User: The target is shikimate kinase from Nitrospinota.

Target sequence: MNIVLMGYRGTGKSVVGKILSKQLKRPLFSIDRMIMEDAGCDISDIVEQCGWPRFREMEADVVSRVAVRDGCIIDCGGGVVLNPDNVELLKRNGKVVLLDASLEVILERLQRGRDRPPLTEGLSFEEEQKKVYEERAPLYSAVADMVCDTSRARPGQTVQQIIERMHNYGWI

Starting minibinder: SRRRRELERQLDRLERAKSAVMRFLRRQLTAAQRRGDPRTAERIRELRMAIYRLYEALEEAFVELIEEEER

The two are predicted to dock like this:
């Protein structure tokens, strides 16, 4: 059974995934990293050159390759949840752990990582992120098997919560 | 522990520094594209990928140090 990490950028998901991988002794696959290695360039460069529809095709292709594995930790980019086929594949042999945070905390953290093309013309950075948050929150809520709030937790504390709850749920 | 919390703070600082560098290089990429300089644009894309890989390696190393503090 795979552990599928989902959540907004800025929730510490990458670090949480790495710590989980070490403590559970499970391989970590980052979907965004695999896309970038396949393309030979950063995601924002891919989107600028090829557009969002092509990026979403590459994303779905990588999801199909990792979802068939077992006993892995899969770190999903923020847009993976937008495609129900991705979710279906990942949930066949996986449990979804949503790393969540308040919109205020997400906005503070995303100011630091603002290096991708805007999704929507004519909106401020905050307006765009609020729109993304509102659009994606119900999707995350519908698919998550576990929700962890990272607003006031360090990555190690988040990992400890995940592992404790995995034991309580009988997942490990 | 105090040492573990210090390592976690430094990891957060590393994330912020990486983001700042990537944002700067994105601006340089846009400028090269606007002036029609594809050689510079290609070099900047390669540099952005190299920075990404360096950051991943540094993050991995910090995670190793954090995990060692638990022993």

Reply: All structures and binding outcomes here are computed predictions, not measurements.

User: The binder's E8 lies against target R154 and forms a salt bridge with it. What does E8→A do?

Reply: The variant is predicted to bind worse, so the starting design stays. No reliable bound arrangement emerges, though the missing acid beside R154 is a plausible cause.

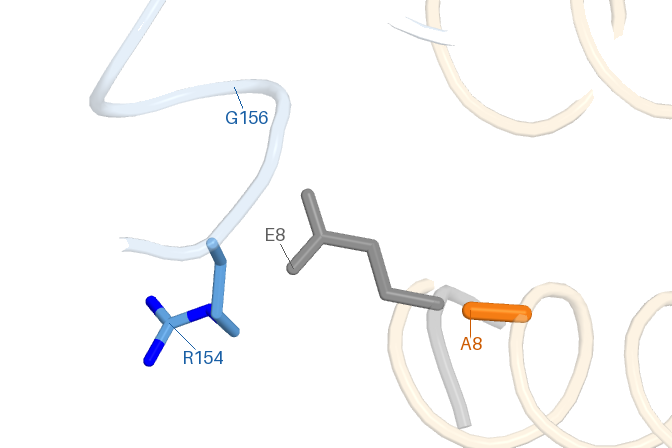
E8→A with target R154 and G156; close-ups show the old side chain in gray, the new in orange and target residues in blue. In every panel, a dashed line is a polar contact in that particular model; the text goes by what most predictions agree on, which may be fewer bonds.

User: Binder R48 pairs with target D42 and D45 and hydrogen-bonds to S44. What about R48→K?

Reply: Predicted binding is greatly improved, making this the incumbent. Lysine keeps those polar contacts, while target E48 trades a salt bridge with binder R26 for a hydrogen bond with binder Q33. The slimmer cation may fit this acidic patch more easily, but the contacts don't explain so large a gain.

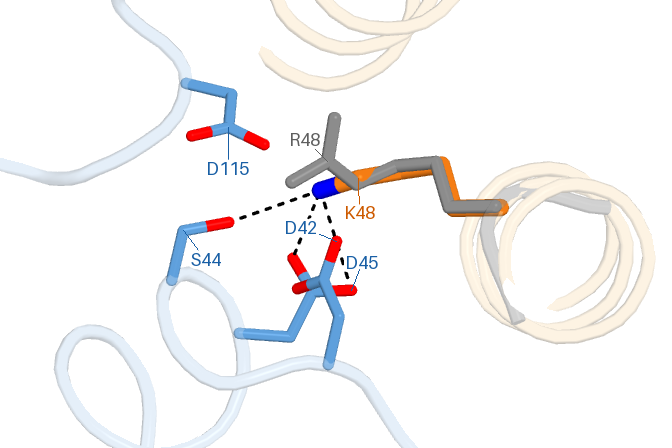
R48→K with target D42, S44 and D45.

User: Binder E67 rests on target K22 and Q23, hydrogen-bonding to Q23. How does E67→L fare?

Reply: Predicted binding is essentially unchanged, and the incumbent stands. Leucine keeps the packing without the hydrogen bond, suggesting that bond is dispensable.

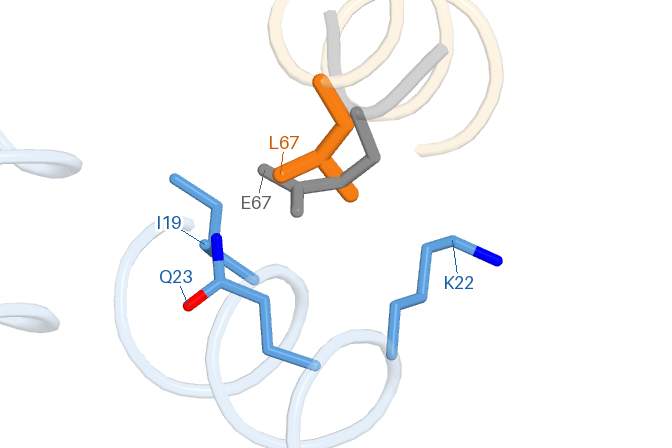
E67→L with target I19, K22 and Q23.

User: And E64→D, where the binder's glutamate packs against target K22 and pairs with its charge?

Reply: It is predicted to bind about as well, so E64 stays. The shorter aspartate gives up the packing but keeps the salt bridge, which apparently suffices.

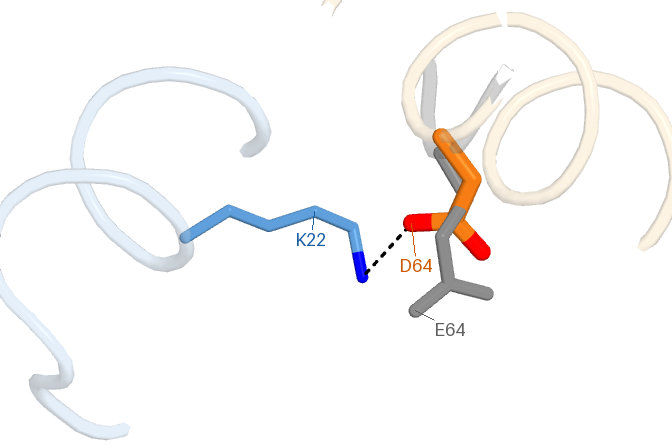
E64→D with target K22.

User: Binder V63 sits against target K18 and I19. What happens with V63→D?

Reply: This variant is predicted to bind much worse and is dropped. Aspartate contacts target V15 instead, binder L11 leaves that valine, and binder E56 loses its salt bridge to target K18. A charge is probably costly on this nonpolar stretch of helix.

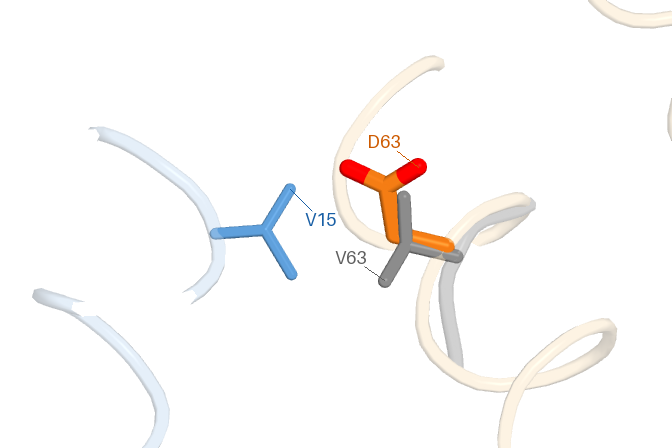
V63→D with target V15, the old binder laid onto the new pose.

User: In the incumbent, binder R26 only grazes target R114. What about R26→D?

Reply: Predicted binding is sharply reduced, so arginine stays. The aspartate just brushes target S44, and binder E64 stops packing on target K22. Reversing the charge near the target's acidic D42, D45 and E48 may cause repulsion despite so little direct contact.

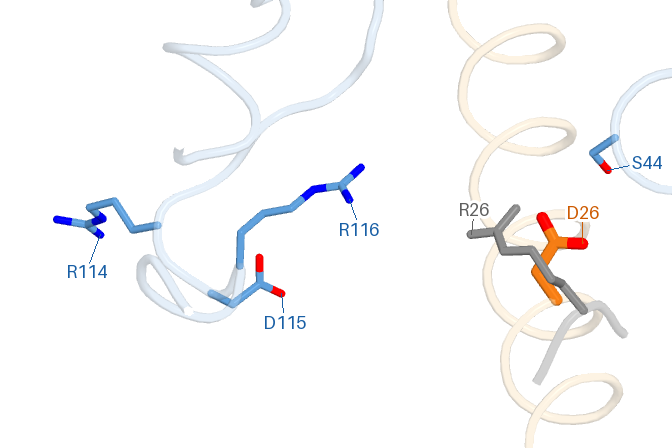
R26→D with target S44, R114 and D115.

User: Binder L29 makes only glancing contact with target D45 and E48. How does L29→F do?

Reply: It is predicted to bind worse and isn't kept. Phenylalanine is just as peripheral, while binder R45 shifts from target Q49 toward C41 and D45. The ring may disturb its neighbors without gaining a nonpolar partner.

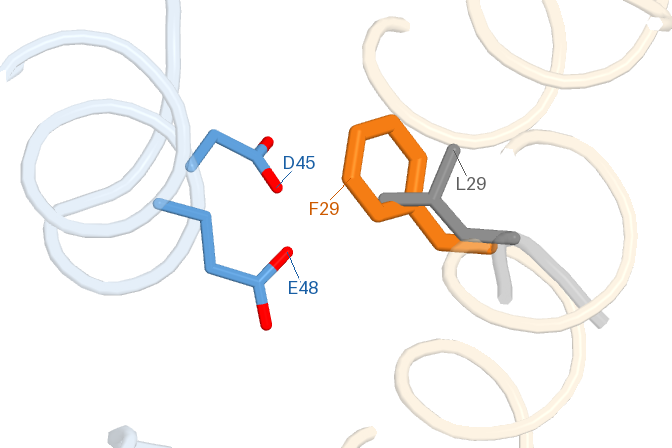
L29→F with target D45 and E48.

User: What about R4→L? That binder arginine skims target G156.

Reply: There is no real change in predicted binding, and R4 remains. Leucine skims target R154 instead, so neither side chain seems to contribute much here.

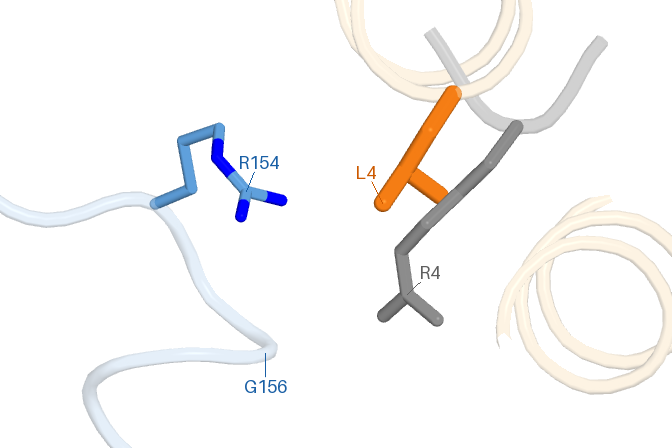
R4→L with target R154 and G156.

User: Consider M49→D, R53→Y, E59→K and E64→L together. Binder M49 covers target M36, G40, C41 and D42, and R53 pairs with target E37. Binder E59 engages target S14, V15 and K18, and E64 pairs with target K22.

Reply: The combination is predicted to bind far worse, and the incumbent holds. The complex is too uncertain to read new contacts from. The substitutions remove nonpolar packing and complementary charges and could put a lysine beside target K18, but none can be blamed individually.

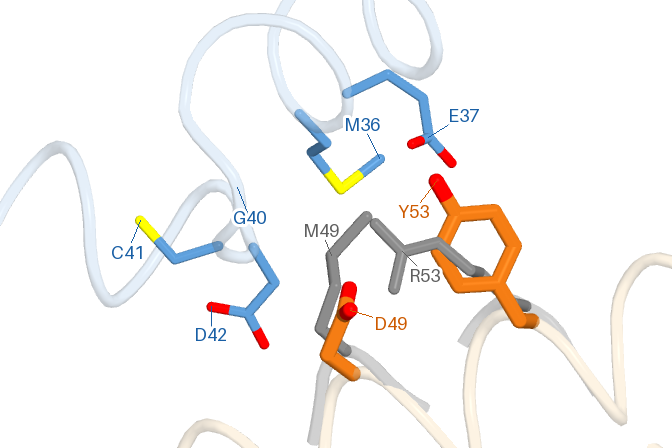
M49→D and R53→Y with target M36, E37, G40, C41 and D42, the variant laid onto the earlier design's pose.

User: Binder E70 has no consistent contact with the target. What does E70→L do?

Reply: Predicted binding is improved, and this becomes the incumbent. Leucine settles against target Q23, G156 and Q160, probably burying surface that glutamate left unused. Binder E8 also exchanges its salt bridge to target R154 for packing on P155 and a hydrogen bond to the G156 backbone.

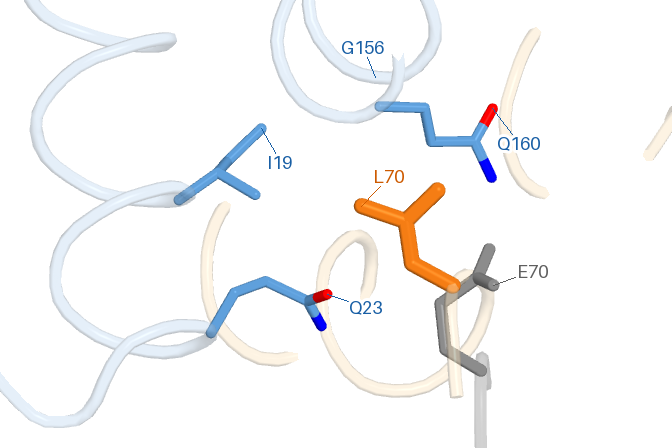
E70→L with target I19, Q23, G156 and Q160.

User: What about R23→N, R53→D, E67→R and L70→S? Binder R23 bonds to the target's G113 backbone and lies on R114. Binder R53 pairs with target E37, E67 contacts target K22 and Q23, and L70 packs as just described.

Reply: A large reduction in binding is predicted, so none is kept. On the binder, N23 only brushes target D115, D53 pairs with target R33 instead, R67 packs on target K22, and S70 has no lasting contact. Losing the leucine's packing probably contributes, though the effects can't be separated.

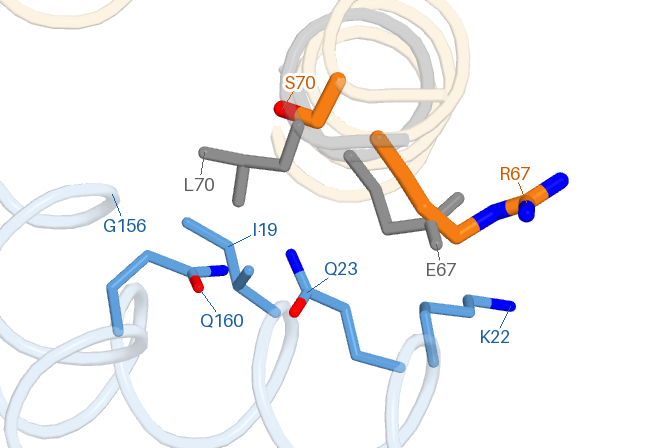
E67→R and L70→S with target I19, K22, Q23, G156 and Q160.

User: Binder L11 packs against target V15. How does L11→Y fare?

Reply: It is predicted to bind worse, leaving the incumbent in place. Tyrosine still meets target V15, now joined by binder F62, but binder E8 leaves target P155 and binder E67 loses its bond to target Q23. The larger ring may shift how the helices sit in this design.

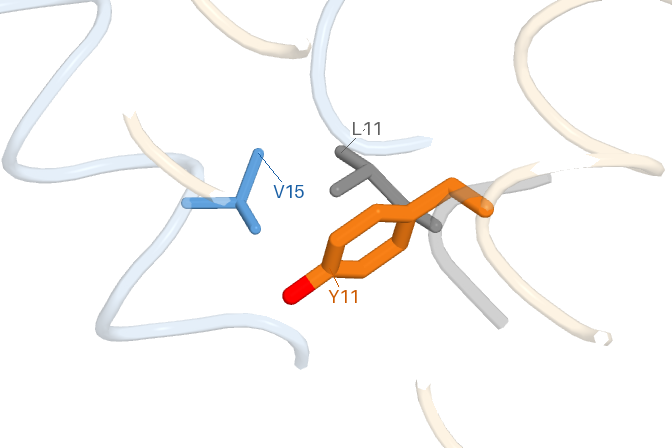
L11→Y with target V15.

User: Suppose L11→Y comes with E15→V, V63→A and E67→A. Binder L11 touches target V15, and binder E15 has no regular partner. Binder V63 packs on target K18, I19 and K22, and E67 on target K22 and Q23, with a hydrogen bond to the latter.

Reply: This variant is predicted to bind better, and all four substitutions enter the incumbent. Binder Y11 contacts target V15, while the binder's own V15 stays unengaged. Binder A63 rests on target K18 and I19, and A67 on target K22 and Q23. Binder L70 now reaches target V159 and binder R4 bonds to target Q160, although binder E59 loses target S14 and V15. The alanines may let the helix settle in a way that accommodates tyrosine, but no single substitution can take the credit.

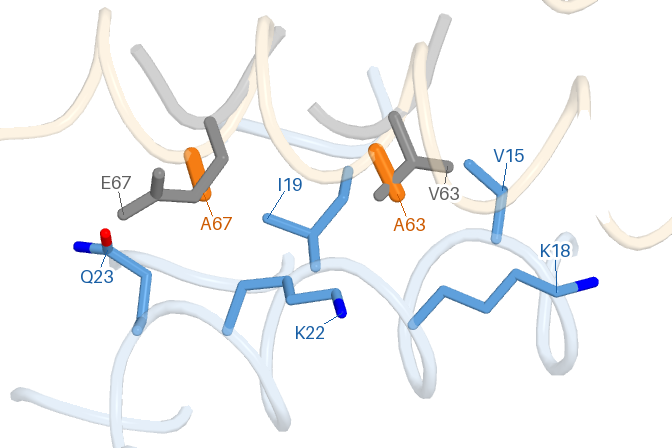
V63→A and E67→A with target V15, K18, I19, K22 and Q23.

User: Binder K48 pairs with target D42 and D45 and bonds to S44. What about K48→N?

Reply: Predicted binding is reduced, so lysine stays. Asparagine scarcely reaches the aspartates, and binder R26 picks up target D42. Since arginine and lysine each form salt bridges here, the patch seems to want a long, positive side chain.

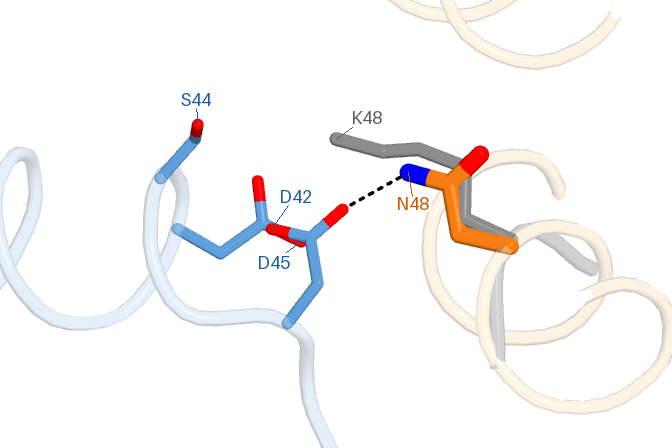
K48→N with target D42, S44 and D45.

User: How about Y11→S, R23→L, E56→K and R71→H? Binder Y11 packs on target V15, and R23 bonds to the target's R112 backbone and lies on R114. Binder E56 pairs with target K18 and R33, and R71 bonds to target Q23 and the K22 backbone.

Reply: The variant is predicted to bind much worse and is discarded. Binder S11, L23 and H71 retain only faint contact, K56 sits against the like-charged target R33, and binder E60 loses its salt bridge to target K22. Repulsion and lost contacts probably add up, in unknown shares.

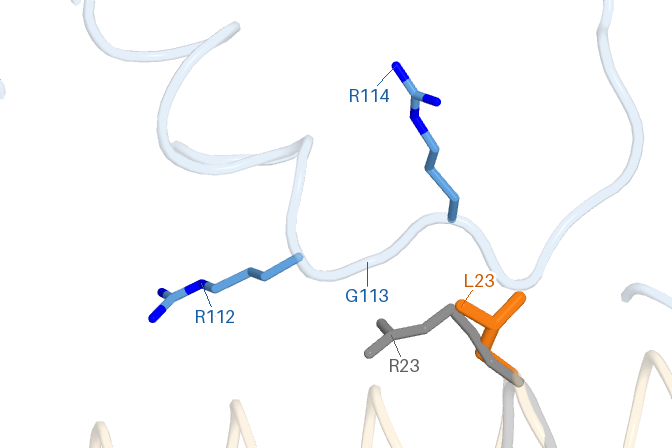
R23→L with target R112, G113 and R114.

User: Binder R9 has no stable target contact. What does R9→D do?

Reply: Predicted binding stays about level, so the incumbent is retained. Aspartate forms a salt bridge with target R154, and binder R5 gains a backbone hydrogen bond with that residue. Such contacts at the interface's edge may be too exposed to add much.

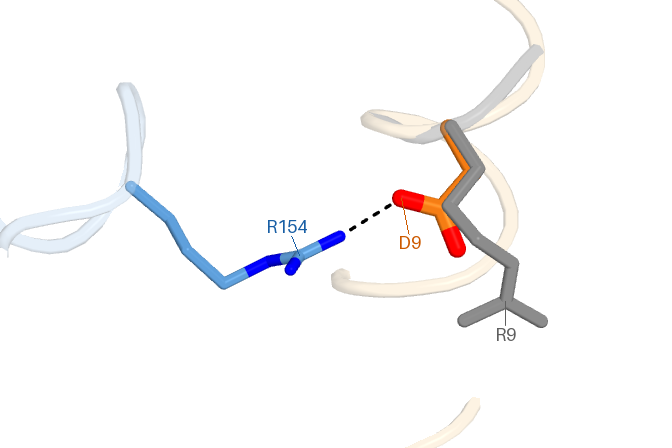
R9→D with target R154.

User: Which design is best overall, and what does this target want?

Reply: The best carries L11→Y, E15→V, R48→K, V63→A, E67→A and E70→L. It is predicted to bind far better than the start, with a confidently modelled interface.

Final sequence: SRRRRELERQYDRLVRAKSAVMRFLRRQLTAAQRRGDPRTAERIRELKMAIYRLYEALEEAFAELIAEELR

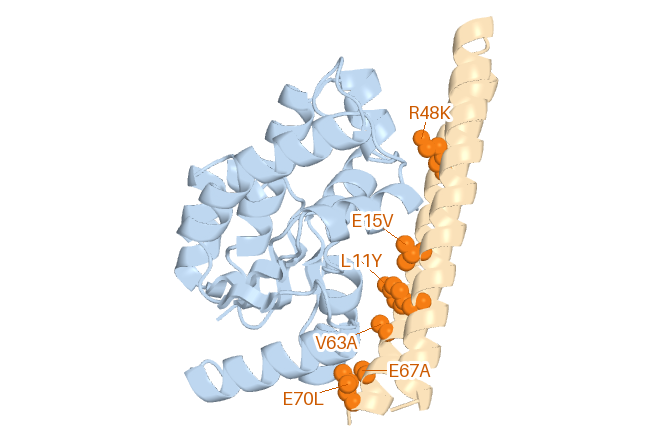
The final complex, with the target pale blue, the binder pale orange and side chains that differ from the start as orange spheres.

The predictions favor positive charge facing the target's D42 and D45, with lysine at binder position 48 and arginine at 26. They also favor leucine at binder 70, against target Q23, G156, V159 and Q160, and glutamate over alanine at binder 8, beside target R154. Small nonpolar residues suit binder 63 and 67 along target K18 to Q23, while tyrosine at 11 is favored only in combination with those and binder V15.

Other contacts persist in the best design but have no isolated test. Binder M49 and Y52 cover target M36, binder R53 pairs with target E37, and binder R23 holds the target's R112 backbone. Binder E56, E59 and E60 meet the basic face formed by target K18, K22 and R33.

The predictions argue against aspartate at binder 26 or 63, a short neutral side chain at 48, phenylalanine at 29 and, less directly, positive charges facing that basic face.